# Side-chain swaps in a nanobody against a YCII-related protein

The target is a YCII-related domain-containing protein from Rhodobacterales.

Target sequence: MTQFLVIYKAAASAAPEAPEDQQAAMAAWGAWMEKVGTHLADPGNPIGKSWTVTASGAAPGGNALPIMGYTILEADSIEAACQLVEGNPMLSDPLAEIEVAPIVPIEM

Starting nanobody, numbered sequentially and not by an antibody scheme: EVQLVESGGGLVQPGRSLTLSCAASGFTIRGGYFGWYRQAPGKQRELVAAISVWGEFYADSVKGRFTISRDNAKNSIYLQMNSLRPEDTALYYCAREIFSFGGKVKKYWGQGTQVTVSS

All structures and binding changes here are computed predictions, not measurements.

## Step 1: Ser52Ala and Gly55Ser

The predicted consequence of Ser52Ala with Gly55Ser is a large loss in binding. Neither CDR2 residue has a steady target contact in the starting design, yet the variant cannot be placed reliably on the target. Direct contacts do not explain the loss, and the starting sequence remains the working design.

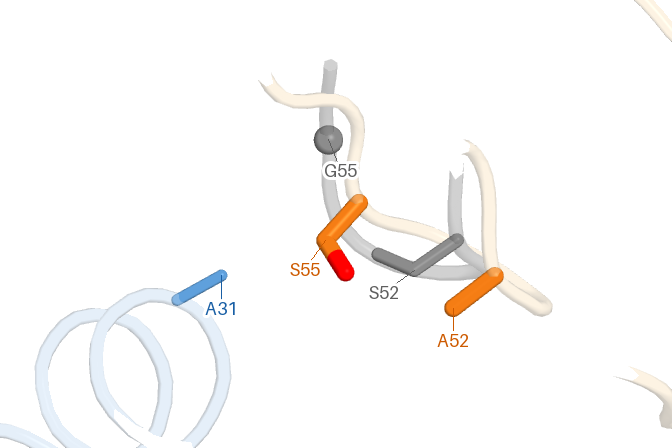
Ser52Ala and Gly55Ser near target Ala31, with old side chains in gray, new ones in orange and target residues in blue. Dashes in these pictures mark polar contacts in a single prediction; some don't hold up in repeat predictions, and the text doesn't count them.

## Step 2: Phe99Ile and Lys104Gly

With Phe99Ile and Lys104Gly, predicted affinity falls far below that of the working design. In CDR3, Phe99 lies against target Ala24, Ala25, Ala28 and Pro89, and its backbone hydrogen-bonds to target Ser92. Binder Lys104 rests on target Pro16. Both swaps remove side-chain surface, and the variant has no dependable binding mode. Either could be responsible, and neither is kept from this step.

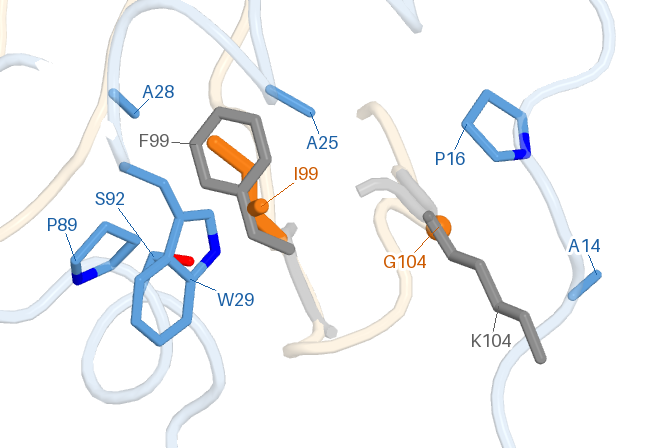
Phe99Ile and Lys104Gly with target Pro16, Ala25, Ala28, Pro89 and Ser92.

## Step 3: Gly55Ser

On its own, Gly55Ser greatly weakens the modelled association. Binder Gly55 has no lasting contact to lose, but with serine the docking becomes uncertain. Glycine allows backbone angles that other residues resist, so it may shape the turn that presents neighbouring Trp54 to the target. This swap is enough to account for step 1, and glycine stays.

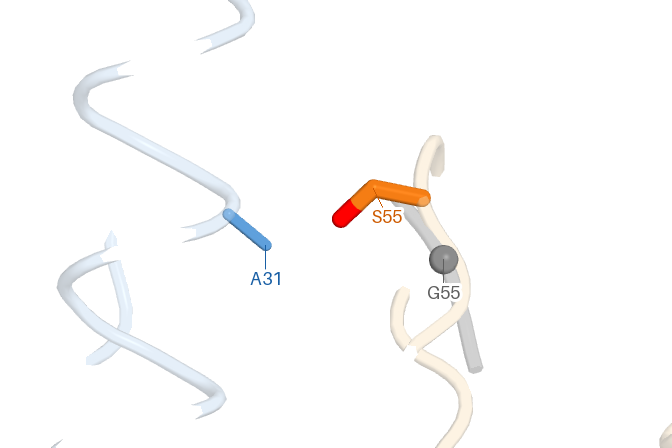
Gly55Ser beside target Ala31.

## Step 4: Ser100Gly and Lys104Gly

For the Ser100Gly and Lys104Gly variant, computed affinity improves. Binder Ser100 only grazes target Trp29, Met68 and Met90, and glycine stays in light contact with Trp29 and Met90. At binder position 104, the lysine's contact with target Pro16 gives way to a glancing approach to Ala14 and Pro16.

Elsewhere, binder Ala50 and Glu97 settle against target Ala24, and binder Ser52 against target Ala28, while binder Lys107 stops leaning on target Asp21. A trimmer, more pliable CDR3 may let the nanobody sit closer, though the swaps cannot be credited separately. Both enter the working design.

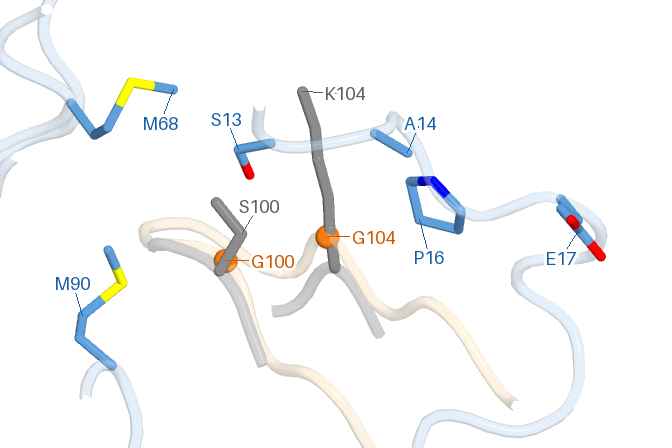
Ser100Gly and Lys104Gly with target Ala14, Pro16, Glu17, Met68 and Met90.

## Step 5: Gly103Ala and Lys107Ile

Carrying Gly103Ala and Lys107Ile, the modelled complex appears far less stable. Beforehand, the backbone of binder Gly103 hydrogen-bonds to target Gln22, and binder Lys107 to the backbone of target Asp21. Afterwards, no convincing complex emerges. Alanine may restrict the loop, and isoleucine has no side-chain donor to replace lysine's amine. The effects are not separable, and both swaps are dropped.

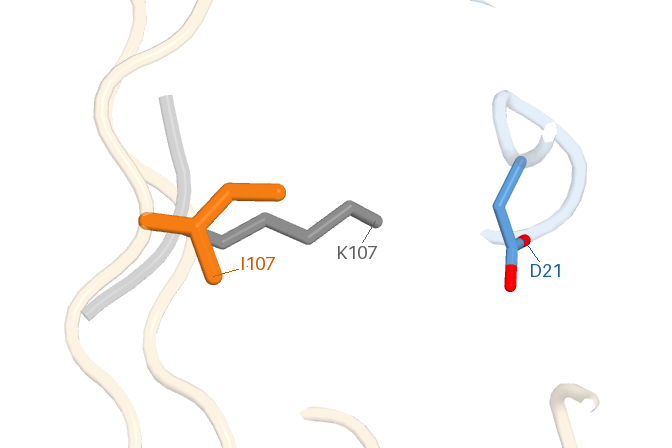
Lys107Ile near target Asp21, with the variant laid onto the earlier design's pose.

## Step 6: Tyr33His and Val105Pro

Tyr33His with Val105Pro brings a large predicted loss in complex formation. In CDR1, Tyr33 touches target Ala28, Pro89 and Ser92 and hydrogen-bonds to the backbone of Gly87. Binder Val105 just brushes target Ala14, Pro16 and Ala25. The variant's placement is unresolved. Histidine may be too short to span the tyrosine's site, or proline may distort CDR3. The working design is unchanged.

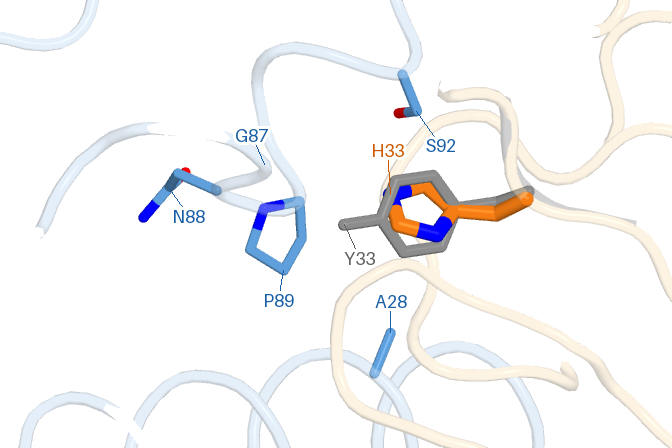
Tyr33His laid onto the earlier design's pose, with target Ala28, Gly87, Pro89 and Ser92.

## Step 7: Phe99Ile

With Phe99Ile alone, expected affinity falls steeply. The binder's phenyl ring covers target Ala24, Ala25, Ala28 and Pro89, small nonpolar residues on helices, whereas the isoleucine variant finds no well-defined position. Hydrophobicity alone seems insufficient here: a flat ring probably fits this surface better than a shorter chain that branches next to the backbone. The swap could also explain step 2, and Phe99 stays.

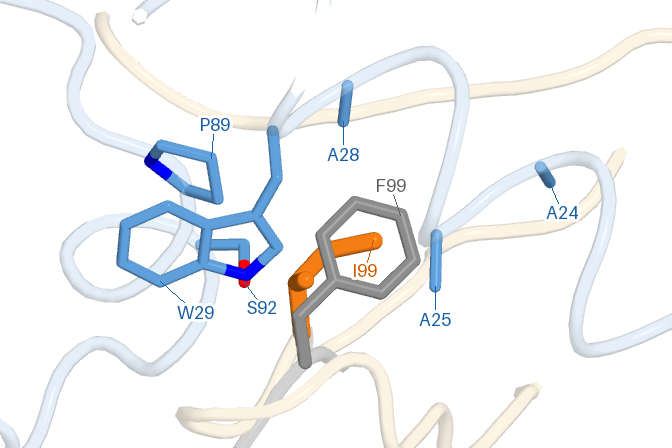
Phe99Ile among target Ala24, Ala25, Ala28, Trp29, Pro89 and Ser92.

## Step 8: Gly102Arg

Relative to the working design, Gly102Arg greatly strengthens the predicted association. Glycine at this CDR3 position has no steady partner. Arginine lies along target Trp29 and Met33 and hydrogen-bonds to the backbone of target Pro43 and Gly44. Its chemistry plausibly suits both parts of the site, with a hydrocarbon stem for the nonpolar helix residues and a guanidinium tip for the loop's carbonyls.

Nearby, the backbone of binder Gly100 gains a hydrogen bond to target Trp29, and binder Phe101 extends its contacts to target Tyr70 and Thr71. Binder Ala50 leaves target Ala24. Arg102 is carried forward.

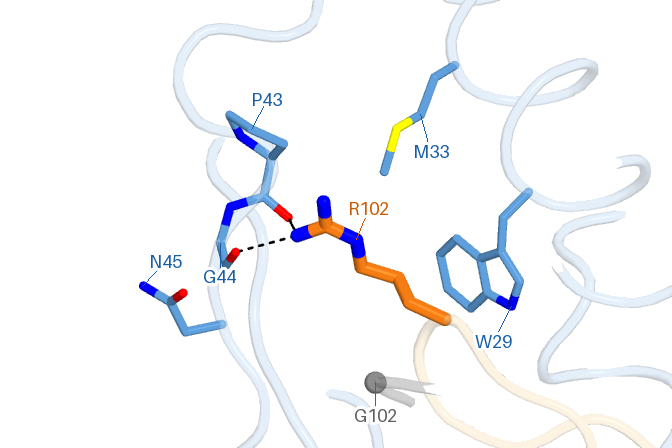
Gly102Arg with target Trp29, Met33, Pro43, Gly44 and Asn45.

## Step 9: Phe57Thr and Phe99Ile

For Phe57Thr with Phe99Ile, computed affinity declines sharply. The swaps remove the CDR2 ring that meets target Ala27 and the CDR3 ring over the adjacent alanine patch, leaving no trustworthy bound arrangement. Since Phe99Ile is already damaging alone, this says little about threonine at binder position 57. Both phenylalanines stay.

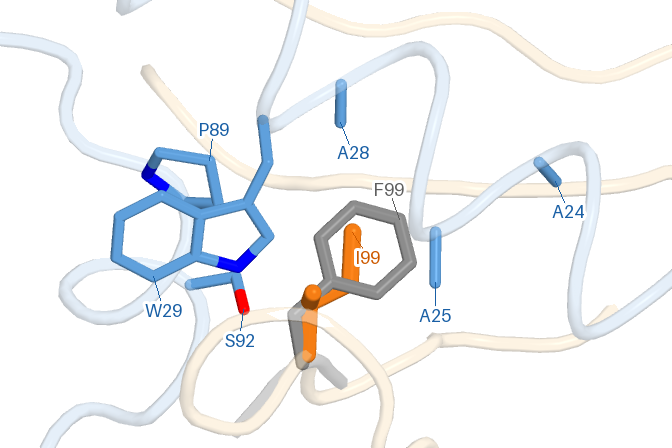
Phe99Ile with target Ala24, Ala25, Ala28 and Pro89.

## Step 10: Ile98Leu

Carrying Ile98Leu, the modelled complex appears about as stable as the working design. Either side chain at this CDR3 position rests against target Asp93. The two have the same size and similar hydrophobicity, and moving the branch point seems to matter little here. With no clear gain, Ile98 is retained.

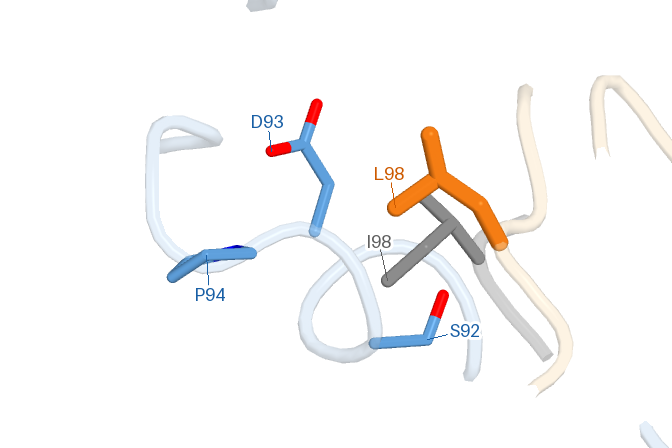
Ile98Leu beside target Ser92, Asp93 and Pro94.

## Step 11: Trp54Tyr

The predicted result of Trp54Tyr is a large loss in binding. In CDR2, Trp54 spreads across target Ala31, Trp32 and Lys35 and hydrogen-bonds to the backbone of target Gly87. With tyrosine, the binding mode is uncertain. Tyrosine is also an aromatic donor, but its smaller ring and differently placed hydroxyl probably cannot reproduce the indole's fit to both helix and loop. Trp54 stays.

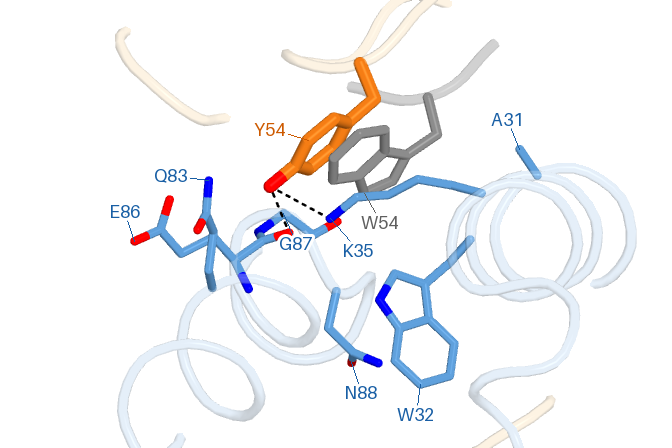
Trp54Tyr with target Ala31, Trp32, Lys35, Glu86 and Gly87.

## Step 12: Trp54Tyr and Phe99Ile

When Trp54Tyr and Phe99Ile are combined, predicted affinity falls far below the working design's. The binder gives up both the indole beside target Trp32 and the phenyl ring beside target Ala28 and Pro89, and no reliable complex is found. Each swap is unfavorable alone, and neither rescues the other, so both are discarded.

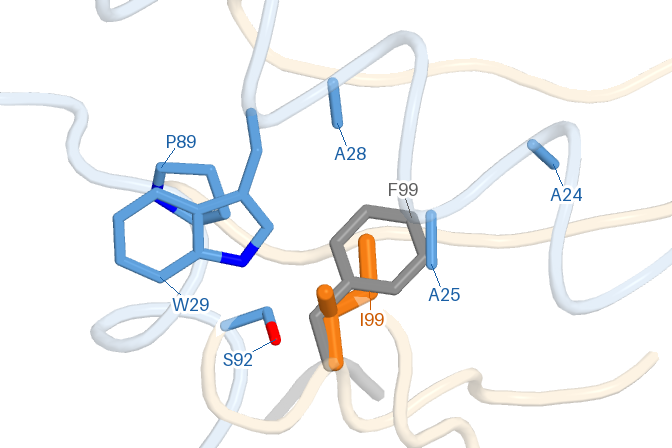
Phe99Ile with target Ala28, Trp29, Pro89 and Ser92.

## Step 13: Ser52Ala and Phe99Ile

Ser52Ala with Phe99Ile severely weakens the computed association. In the working design, binder Ser52 and Phe99 both touch target Ala28, while the variant is too poorly placed for its contacts to be read. Losing the phenyl ring is a sufficient explanation, so the value of the serine hydroxyl remains unknown. Neither swap is kept.

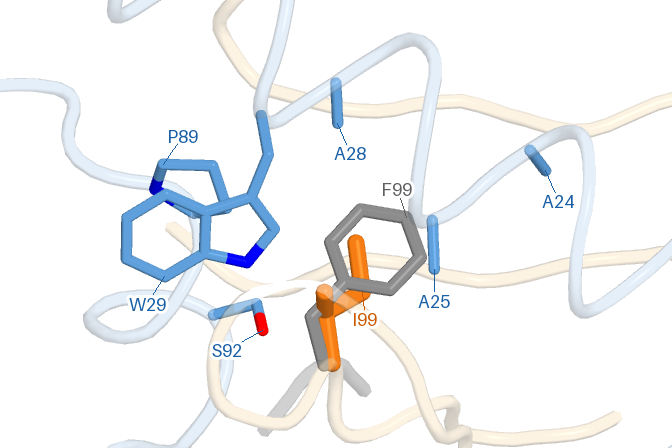
Phe99Ile near target Ala24, Ala25, Ala28 and Ser92.

## Step 14: Trp54Tyr and Arg102Met

For the Trp54Tyr and Arg102Met variant, expected affinity declines greatly. Binder Tyr54 still meets target Ala31, Trp32 and Lys35 and lies against Gly87, but its hydrogen bond shifts from the backbone of Gly87 to that of Glu86. Binder Met102 preserves the contacts with target Trp29 and Met33 but lacks arginine's bonds to Pro43 and Gly44.

Binder Phe101 also loses target Thr71, and binder Gly104 its backbone bond to target Gln22. A new contact from binder Tyr37 to target Glu20 and a salt bridge from binder Lys107 to target Asp21 do not compensate. Arginine's polar tip may matter, but Trp54Tyr alone could account for the decline. The working design stands.

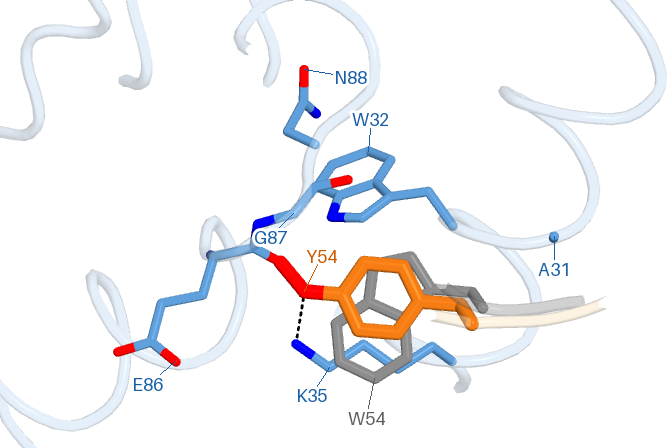
Trp54Tyr among target Ala31, Trp32, Lys35, Glu86, Gly87 and Asn88.

## Step 15: Phe99Tyr and Phe101Val

With Phe99Tyr and Phe101Val, the predicted complex appears much less stable. Binder Phe101 occupies a broad site formed by target Tyr8, Trp29, the Gly44 to Pro46 loop and the Met68 to Thr71 strand. Valine probably underfills it, while tyrosine at binder position 99 would bring a hydroxyl to the largely nonpolar alanine patch. The variant has no settled orientation, and either swap could be the cause. Both are dropped.

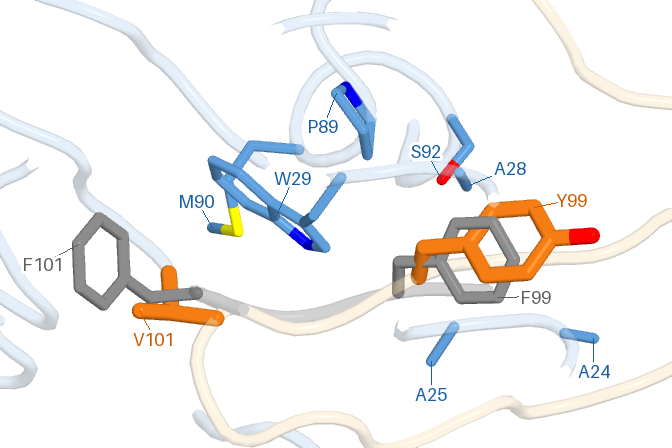
Phe99Tyr and Phe101Val with target Ala25, Ala28, Trp29, Pro89 and Met90.

## Step 16: Arg96Lys and Phe101Tyr

Arg96Lys with Phe101Tyr yields a predicted gain in binding. Binder residue 96 only skims target Ser92, whether it is arginine or lysine. Binder Tyr101 keeps most of the phenylalanine's contacts, giving up target Gly44 and Thr71, and adds hydrogen bonds to the backbone of target Pro43, Asn45 and Tyr70.

A hydroxyl can both donate and accept, which suits a nonpolar site edged with backbone groups. The contacts suggest this as an explanation, but neither swap is tested alone, so the gain belongs to the pair. Both join the working design.

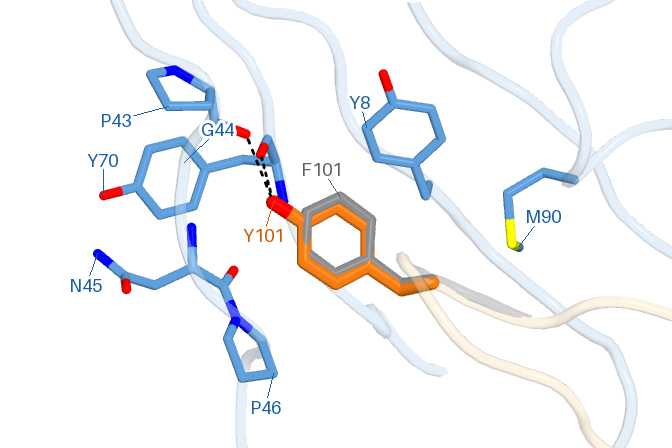
Phe101Tyr with target Tyr8, Pro43, Asn45, Pro46 and Tyr70.

## Step 17: Ile98Tyr

For Ile98Tyr, modelled affinity falls by a wide margin. The side chain's contact moves from target Asp93 to Pro94. Binder Ser52 comes away from target Ala28, and binder Glu97 from target Ala24, suggesting that the larger ring shifts how the nanobody sits.

Some changes look helpful: binder Glu97 leaves the like-charged target Glu17, binder Tyr37 meets target Glu20, and binder Lys107 forms a salt bridge with target Asp21. They apparently fail to offset the altered fit, and Ile98 stays.

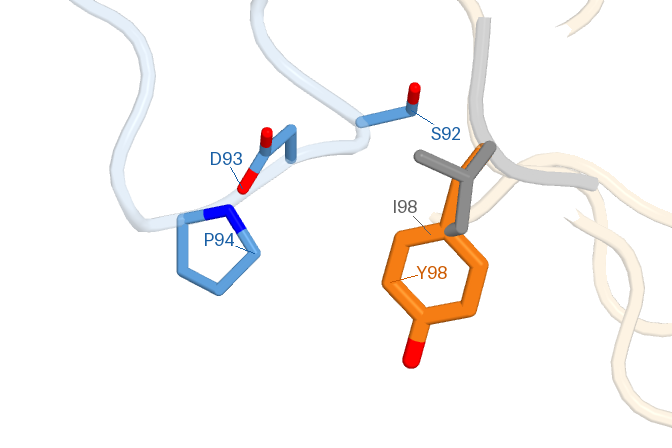
Ile98Tyr beside target Ser92, Asp93 and Pro94.

## Step 18: Phe99Val and Lys107Tyr

Together, Phe99Val and Lys107Tyr greatly weaken the predicted association. In the working design, binder Lys107 lies against target Glu17, forms a salt bridge with it and hydrogen-bonds to the backbone of target Asp21. Tyrosine cannot supply that charge, and valine offers even less cover for the alanine patch than isoleucine. Either could explain why no credible docking remains, and neither is adopted.

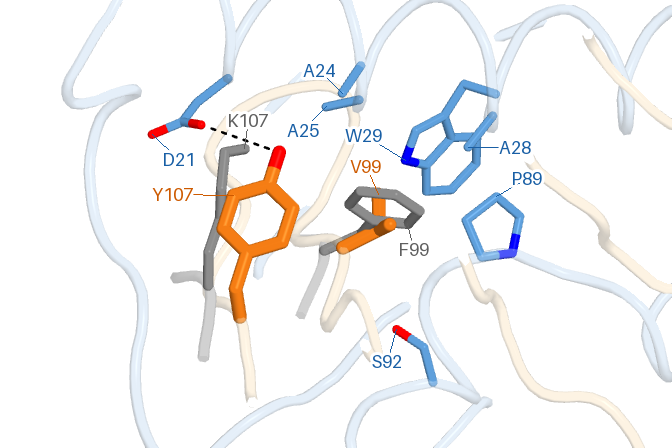
Phe99Val and Lys107Tyr with target Asp21, Ala24, Ala25, Ala28 and Pro89.

## Step 19: Tyr101Ser

For the Tyr101Ser variant, computed affinity declines steeply. Serine touches only target Pro46 and Met68, and a bond to the Met68 backbone replaces the tyrosine's hydrogen bonds. Binder Arg102 also loses its contact with target Trp29 and Met33, and binder Val105 its backbone bond to target Glu17. The ring is probably needed to fill the site, position the hydroxyl and support the surrounding loop. Tyr101 stays.

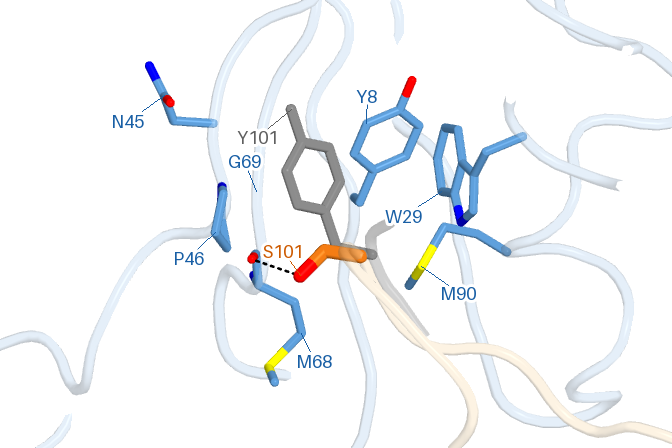
Tyr101Ser with target Tyr8, Trp29, Asn45, Pro46 and Met68.

## The resulting design

The best design is the one from step 16, which carries Arg96Lys, Ser100Gly, Phe101Tyr, Gly102Arg and Lys104Gly, all in CDR3. It is predicted to bind far better than the starting nanobody, with a confidently modelled interface.

Final sequence: EVQLVESGGGLVQPGRSLTLSCAASGFTIRGGYFGWYRQAPGKQRELVAAISVWGEFYADSVKGRFTISRDNAKNSIYLQMNSLRPEDTALYYCAKEIFGYRGGVKKYWGQGTQVTVSS

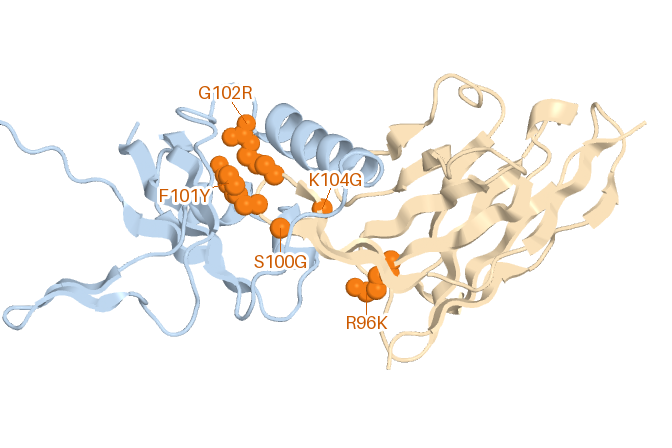
The whole final complex, with the target in pale blue, the binder in pale orange and side chains that differ from the start as orange spheres.

## What this target wants from a binder

The predictions favor large side chains that cover nonpolar surface, often while hydrogen-bonding to the target's backbone. Binder position 54 prefers tryptophan against target Ala31, Trp32 and Lys35, and position 99 prefers phenylalanine over the target's alanine patch and Pro89. Binder position 101 needs an aromatic ring, with tyrosine able to reach backbone groups. Arginine at binder position 102, bridging target Trp29 and Met33 to the Pro43 and Gly44 backbone, gives the only predicted gain traced to a single swap.

Around these anchors, the predictions favor glycine at binder position 55 and isoleucine or leucine at 98. Evidence from paired swaps, which is less certain, supports glycines at binder positions 100, 103 and 104, tyrosine at 33, and lysine at 107 facing target Glu17 and Asp21.

The binder swaps to avoid are isoleucine, and probably valine, at 99, a small residue at 101, tyrosine at 54 or 98, and serine at 55. Even a conservative swap, or one at a position with no steady target contact, can carry a large predicted cost.